Scientist: A phenylalanine stands out as the only aromatic residue at this site, among leucines and scattered polar side chains. The target is a VapC family toxin from a Microbacteriaceae type II toxin-antitoxin system, and the binder has 67 residues.

Target sequence: MAKRSGELTGIDTNVLLRALLQDDPVQSPVATKLLSSLTPSAPGFIAHATLIEMHWVMTRTFNTPKNQCLAVLRKLTELAMIEFEDAEGIIRAVALAEEGADFPDALIHTTMEQFMIERVVTFDKNAAKRLEWEVLRA

Starting binder: MTEEERELLEAFKAELRRRFYALRNAYDDSPEAEREADELFEVFELAITLKMENSPKYRAYVARVLA

Predicted structure:
Amino acid sequence: MAKRSGELTGIDTNVLLRALLQDDPVQSPVATKLLSSLTPSAPGFIAHATLIEMHWVMTRTFNTPKNQCLAVLRKLTELAMIEFEDAEGIIRAVALAEEGADFPDALIHTTMEQFMIERVVTFDKNAAKRLEWEVLRA
Amino acid sequence: MTEEERELLEAFKAELRRRFYALRNAYDDSPEAEREADELFEVFELAITLKMENSPKYRAYVARVLA
Repeated sequence: MAKRSGELTGIDTNVLLRALLQDDPVQSPVATKLLSSLTPSAPGFIAHATLIEMHWVMTRTFNTPKNQCLAVLRKLTELAMIEFEDAEGIIRAVALAEEGADFPDALIHTTMEQFMIERVVTFDKNAAKRLEWEVLRA
Repeated sequence: MTEEERELLEAFKAELRRRFYALRNAYDDSPEAEREADELFEVFELAITLKMENSPKYRAYVARVLA
């Protein structure tokens, strides 16, 4: 159980990816230094939007297989020095994605649950099947 | 990956480990703080390993960095 007493540092997608992927000889060491300085009492913060962007970059730009990207996401949620908007919702979204849902859709779904939204509508048949959303008919 | 590329990955991980722990400014030598640092570094290791496995361009980049 972490008790935050220091500064909470927001981490955007660029910084996160430079550290994780070590793909820039100037920026990656800087990003690594920042992340390595985080503690449970002065943690980093990663928003849902950042996780969606990270997923998109990894799967579409770097062609990372879906399950490999999900493994990174799961490990991020387990870190003691990183806080999230809703870690439980992210973990559940990862589990739904492991079962076939698209991760961004799954995170939208768990966010809707957080706000007690009972009816979610879509044109996407796969999303509706995986997440029990309602397909809108033309 | 080839044997040479696997050796390259291990060299890159070793260099990253050195930099990570040299840059870490722990206020606490507790087993808990060390475990937390190890867990963070494991995410780095996983991510770069996955990219090495999936990206020939990244393998070439790492070779240039370590040369």

Colleague: That is the target's Phe62, next to the binder's Lys51. The binder's second helix runs across the site, with its first and third helices contributing on either side. Every structure and outcome here is a computed prediction, with no laboratory measurement behind it.

Scientist: What does the replacement L23Q do in the binder's first helix?

Colleague: Predicted affinity is essentially unchanged. Gln23 rests against the target's Lys33, as leucine does, and the binder's Tyr58 adds a hydrogen bond to the backbone of target Gln22. The starting sequence remains the working design.

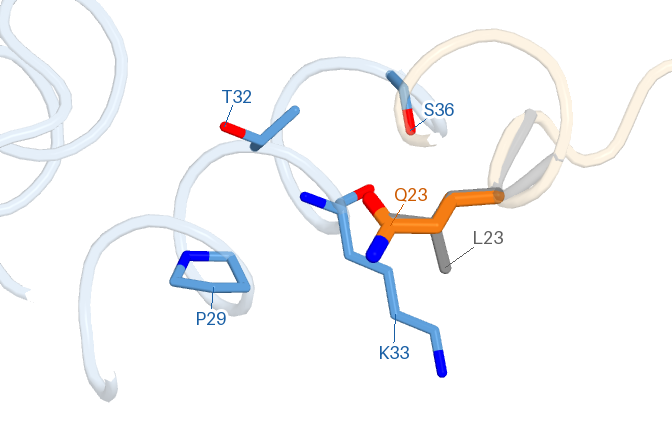
L23Q near target Lys33 and Ser36, with the old side chain gray, the new one orange and target residues blue. Here and below, any dashes link polar atoms that lie close in one sampled model; the text follows the consensus of the predictions, so the two can differ.

Scientist: And the smaller threonine, L23T?

Colleague: Again, predicted affinity holds level, so leucine stays. Thr23 also meets the target's Lys33, which suggests that this contact accepts polar and nonpolar partners alike.

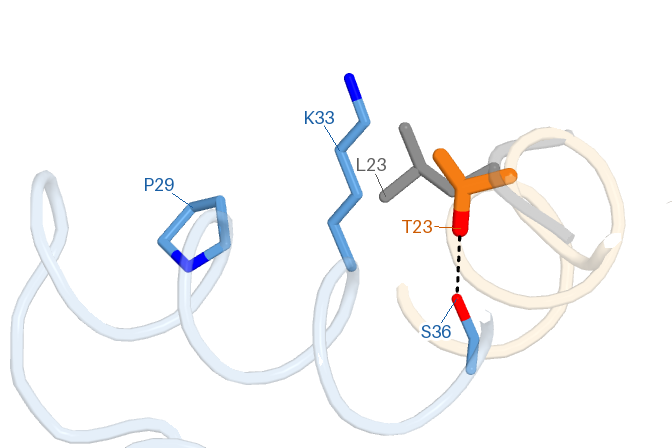
L23T beside target Pro29, Lys33 and Ser36.

Scientist: What about reversing a charge in the second helix with E36K?

Colleague: That candidate is expected to be a much weaker binder. The binder's Glu36 lies against target Pro40 and Ala80, whereas the lysine version cannot be placed reliably on the target. Glutamate has no salt bridge to lose here, so the contacts leave the cause open.

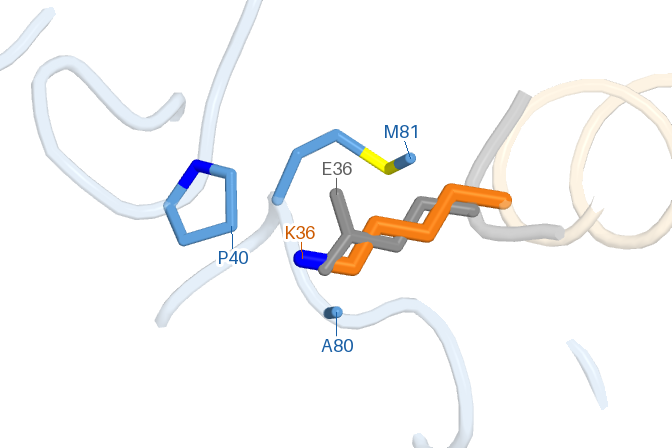
E36K with target Pro40, Ala80 and Met81.

Scientist: How does Y61L fare in the third helix?

Colleague: It is predicted to weaken binding. The binder's Tyr61 spans Asp23 and Pro25 in a target loop, but leucine reaches only Asp23. Aromatic rings often stack well on proline, and a new contact between binder Phe44 and target Thr32 apparently fails to make up for that loss.

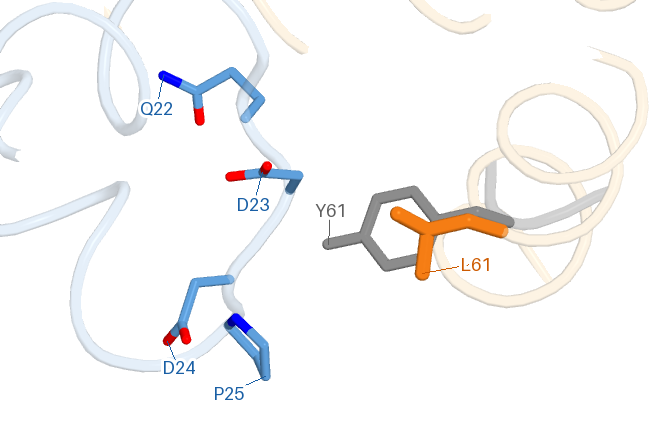
Y61L beside the target loop from Gln22 to Pro25.

Scientist: What happens with Y27V?

Colleague: Predicted affinity increases, and this becomes the working design. Neither tyrosine nor valine keeps a consistent contact with the target, so the effect looks indirect. The binder's Arg24 gains hydrogen bonds to the backbone of target Ser36 and Leu38, while its Glu36 leaves target Ala80. Removing the large ring may let the first helix settle differently.

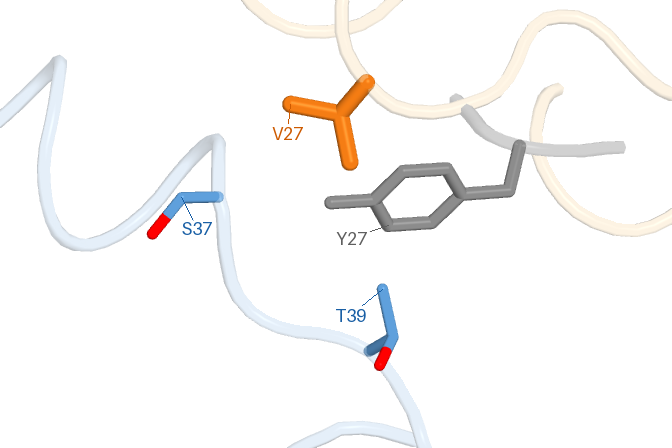
Y27V near target Ser37 and Thr39, with the old binder overlaid on the new pose.

Scientist: With Val27 in place, what does I48K do?

Colleague: Predicted affinity decreases sharply, and no dependable bound arrangement emerges. The binder's Ile48 normally nestles against target Leu21 and Gln22. Lysine would put a charge against that leucine, probably at the cost of shedding water with no partner to compensate.

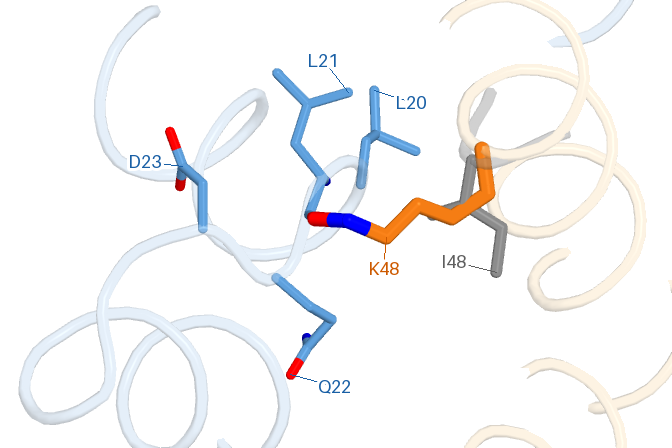
I48K with target Leu20, Leu21, Gln22 and Asp23.

Scientist: Suppose we trim the binder's Tyr61 with Y61A?

Colleague: We get what is expected to be a weaker binder. Alanine holds neither Asp23 nor Pro25 of the target, and binder Ile48 loses target Gln22. Taken with the leucine result, this suggests that the loop favors the reach of a broad ring.

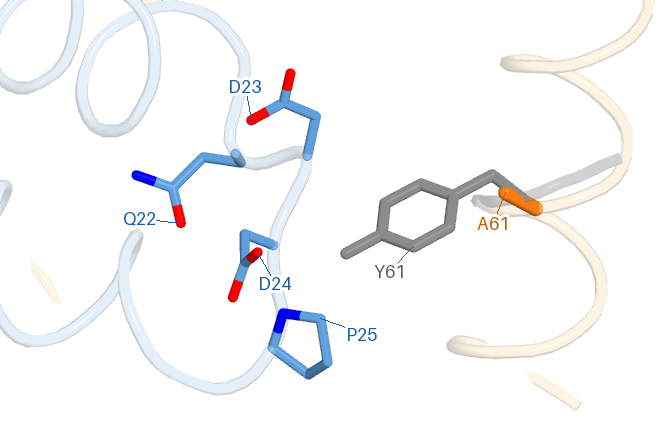
Y61A opposite target Gln22, Asp23, Asp24 and Pro25.

Scientist: Does shortening an acid with E39D matter?

Colleague: Predicted affinity hardly moves, and Glu39 stays. That binder residue only grazes target Glu78, Leu79 and Ala80, and aspartate just brushes Leu79, so there seems little to lose. The binder's Arg24 also comes to rest against target Ser36.

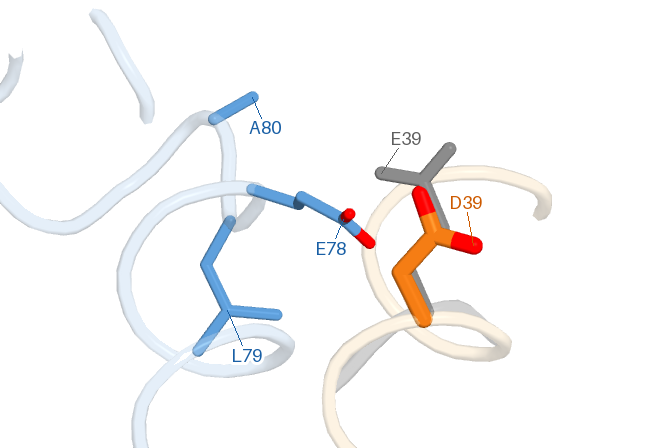
E39D alongside target Glu78, Leu79 and Ala80.

Scientist: How does L23T behave now that Val27 is present?

Colleague: It is predicted to leave binding about the same, so it is not kept. Thr23 retains target Lys33 and hydrogen-bonds to target Ser36, while binder Glu36 and Phe44 pick up target Ala80 and Thr32, respectively. However, binder Arg24 gives up its backbone hydrogen bonds, and the changes may cancel.

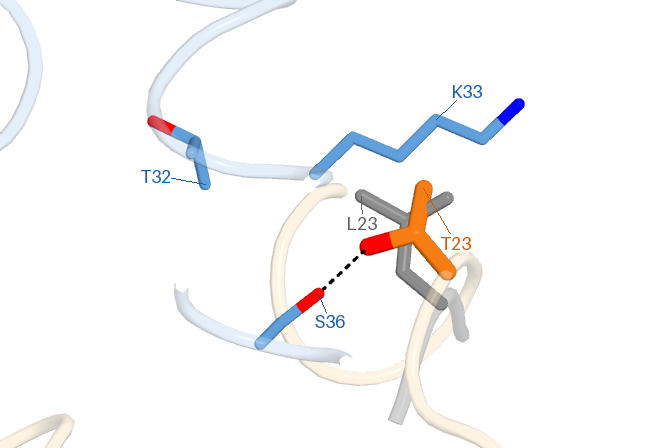
L23T with target Thr32, Lys33 and Ser36.

Scientist: What about a nonpolar replacement, E36M?

Colleague: It is predicted to weaken binding greatly. Methionine extends beyond target Pro40, glutamate's partner, to Ala80 and Met81. Meanwhile, binder Leu40 loses that same Met81 and binder Lys51 loses target Phe62. Extra local contact may come at the expense of the fit along the helix.

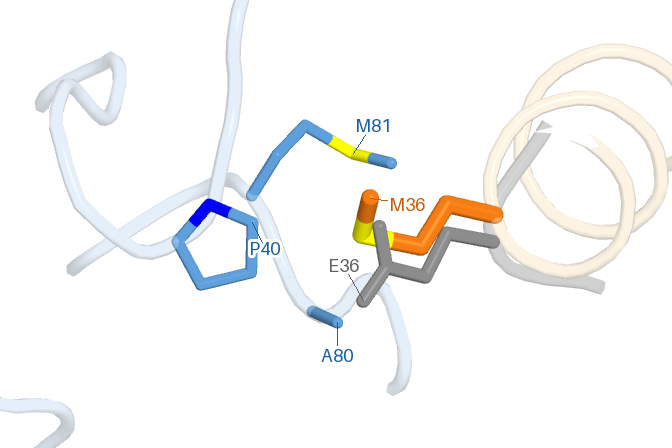
E36M against target Pro40, Ala80 and Met81.

Scientist: And histidine there, E36H?

Colleague: Predicted affinity stays about level, but the binder adopts a different pose, with His36 making no lasting target contact. Glutamate therefore isn't indispensable, although the changed pose makes comparison difficult. The working design keeps Glu36.

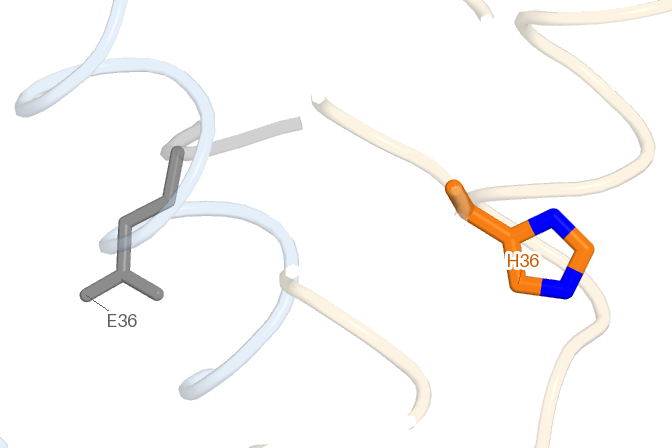
E36H, with the old binder overlaid on the new pose and no target residue close enough to draw.

Scientist: Farther along that helix, what does L50K give?

Colleague: A large decrease in predicted affinity. Lysine lies against target Gln68 just as leucine does, and binder Asn54 even gains contact with target Pro65. The contacts don't explain the drop, though a charge may be poorly accommodated so near the target's Val72.

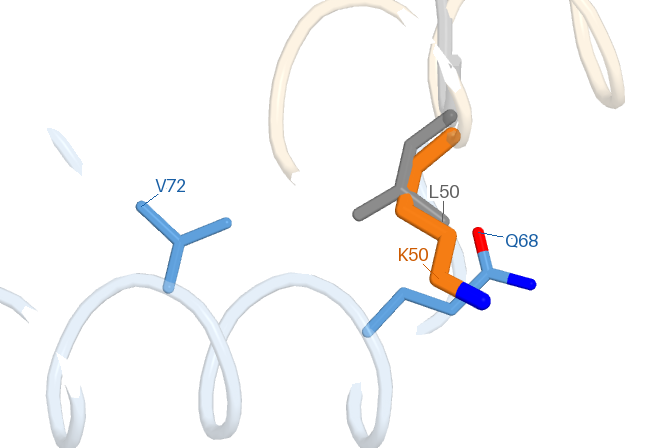
L50K near target Gln68 and Val72.

Scientist: How about E39V?

Colleague: This candidate is expected to be a weaker binder. Valine sits more firmly against target Glu78 and Leu79 than glutamate does, and binder Glu36 regains target Ala80. Since aspartate is tolerated, this peripheral position may prefer an acidic or polar side chain to added nonpolar contact.

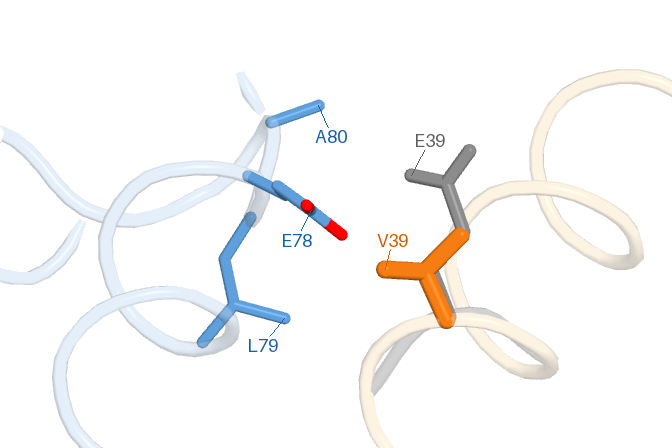
E39V beside target Glu78, Leu79 and Ala80.

Scientist: What comes of V43R?

Colleague: Predicted affinity decreases steeply, and the complex no longer has a trustworthy pose. The binder's Val43 fits among target Leu20, Lys75, Leu76 and Leu79. Arginine is probably too long for that largely hydrophobic hollow, and it would bring a positive charge close to Lys75.

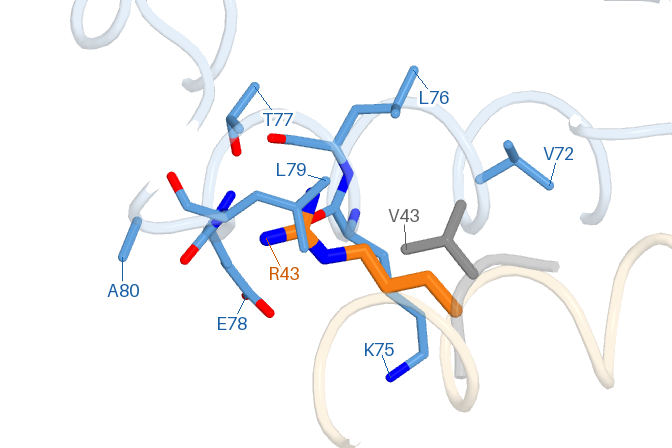
V43R near target Lys75, Leu76 and Leu79, with the variant overlaid on the earlier design's pose.

Scientist: What is the effect of Y58I?

Colleague: It is predicted to weaken binding markedly. The binder's Tyr58 hydrogen-bonds to the backbone of target Leu21 and leans on Asp23. Isoleucine, which has no hydroxyl, meets target Phe62 instead. Binder Arg24 also loses its bond to target Leu38. New contacts from binder Arg24 and Asn54 seem a poor substitute for tyrosine's hold on the loop.

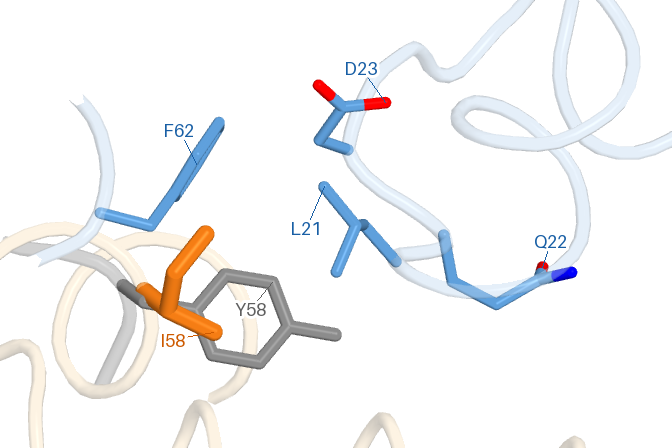
Y58I with target Leu21, Gln22, Asp23 and Phe62.

Scientist: And swapping leucine for its isomer, L50I?

Colleague: That is expected to be a stronger binder, so Ile50 joins Val27 in the working design. It still touches target Gln68, which now also hydrogen-bonds to binder Glu53. Binder Asn54 gains target Pro65, while binder Lys51 draws away from target Leu21 and Phe62. The lysine candidate gains the Pro65 contact too, so an uncharged, branched shape and the new hydrogen bond are likelier explanations.

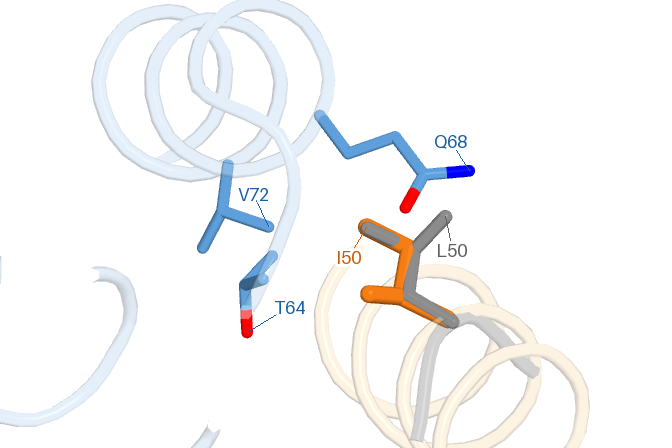
L50I near target Thr64, Gln68 and Val72.

Scientist: What does S55N do in the binder's loop?

Colleague: No appreciable change in affinity is predicted, and Ser55 stays. Serine has no regular target partner, and asparagine only skims target Phe62. Binder Ile50 gains target Thr64, and binder Lys51 recovers target Leu21 and forms a salt bridge with Asp23. Losing the backbone hydrogen bonds of binder Arg24 may offset those gains.

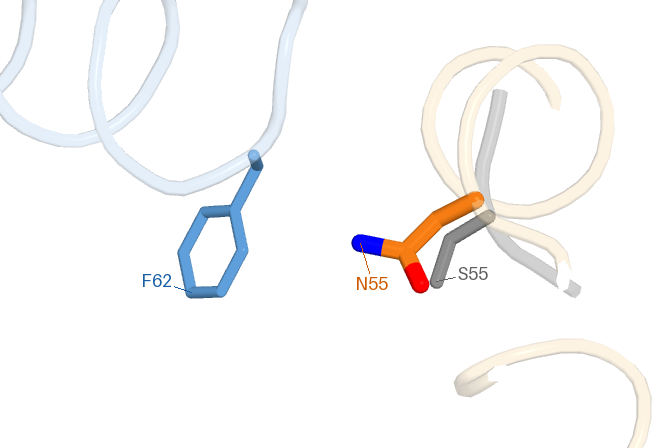
S55N beside target Phe62.

Scientist: What if we replace a ring with F44I?

Colleague: Predicted affinity increases, and Ile44 enters the working design. The binder's Phe44 touches target Ala19, Leu20, Thr32 and Leu35, while isoleucine keeps only Leu20. Binder Leu40 also loses target Met81. In exchange, binder Phe20 reaches target Thr32, and binder Tyr58 hydrogen-bonds to the backbone of target Gln22. The smaller hydrophobic side chain may let the surrounding residues seat better.

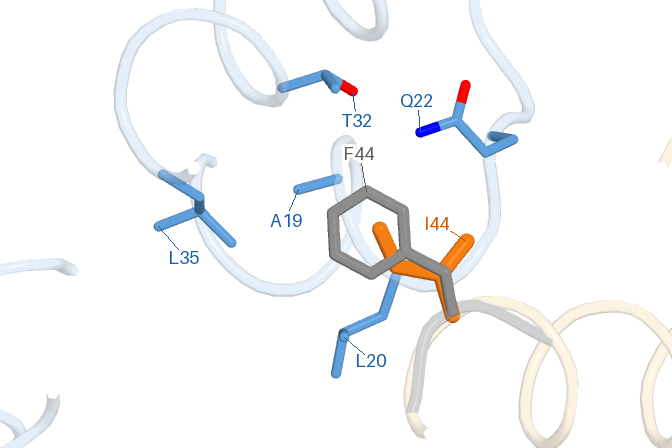
F44I among target Ala19, Leu20, Gln22, Thr32 and Leu35.

Scientist: How does K51M compare?

Colleague: Predicted affinity is much the same, so Lys51 remains. Lysine is at the fringe of target Phe62, whereas methionine settles against both Phe62 and Leu21, and binder Ile50 gains target Thr64. But binder Ile48 loses Leu21, and binder Tyr58 loses its bond to target Gln22, so the trade appears even.

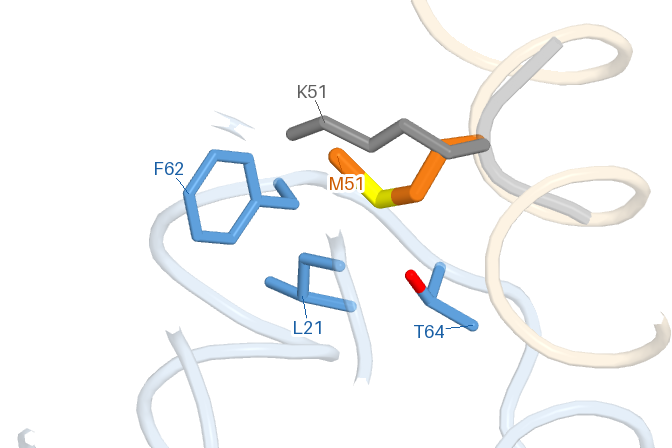
K51M with target Leu21, Phe62 and Thr64.

Scientist: Which design comes out best overall?

Colleague: The one carrying Y27V+F44I+L50I. It is expected to be a much stronger binder than the starting design, and its interface is modelled with confidence.

Final binder: MTEEERELLEAFKAELRRRFYALRNAVDDSPEAEREADELFEVIELAITIKMENSPKYRAYVARVLA

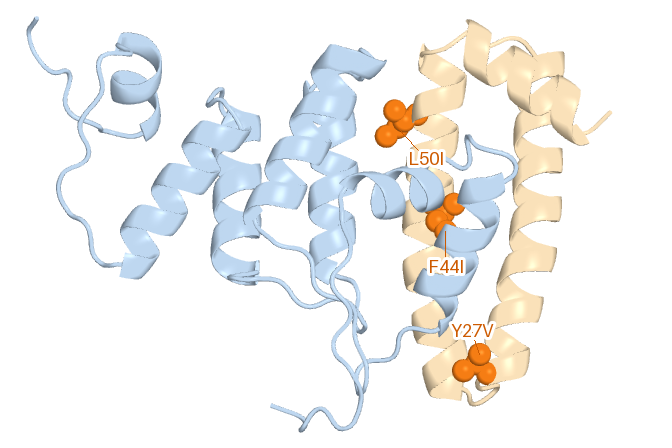
The final complex, with the target pale blue, the binder pale orange and the side chains that differ from the start as orange spheres.

Scientist: So what does this target want from a binder?

Colleague: The predictions favor an aliphatic face on the binder's second helix. Leu40, Val43, Ile44, Leu46, Ala47 and Ile48 cover a target patch built around Leu20, Leu21, Leu35, Val72, Leu76 and Leu79. Fit seems to matter more than bulk, with isoleucine preferred at binder positions 44 and 50 and valine over tyrosine at 27.

Around that face, they favor binder Tyr58 for hydrogen bonds to the backbone of target Leu21 and Gln22, and Tyr61 for covering target Asp23 and Pro25. In the final model, binder Glu53 and Asn54 hydrogen-bond to target Gln68, binder Glu42 pairs with target Lys75, and binder Arg24 bonds to the backbone of target Ser36. Binder positions 23, 51 and 55 tolerate the alternatives tried.

The predictions argue against positive charges at binder positions 43, 48 and 50, lysine or methionine at 36, valine at 39, and smaller aliphatic side chains in place of Tyr58 or Tyr61.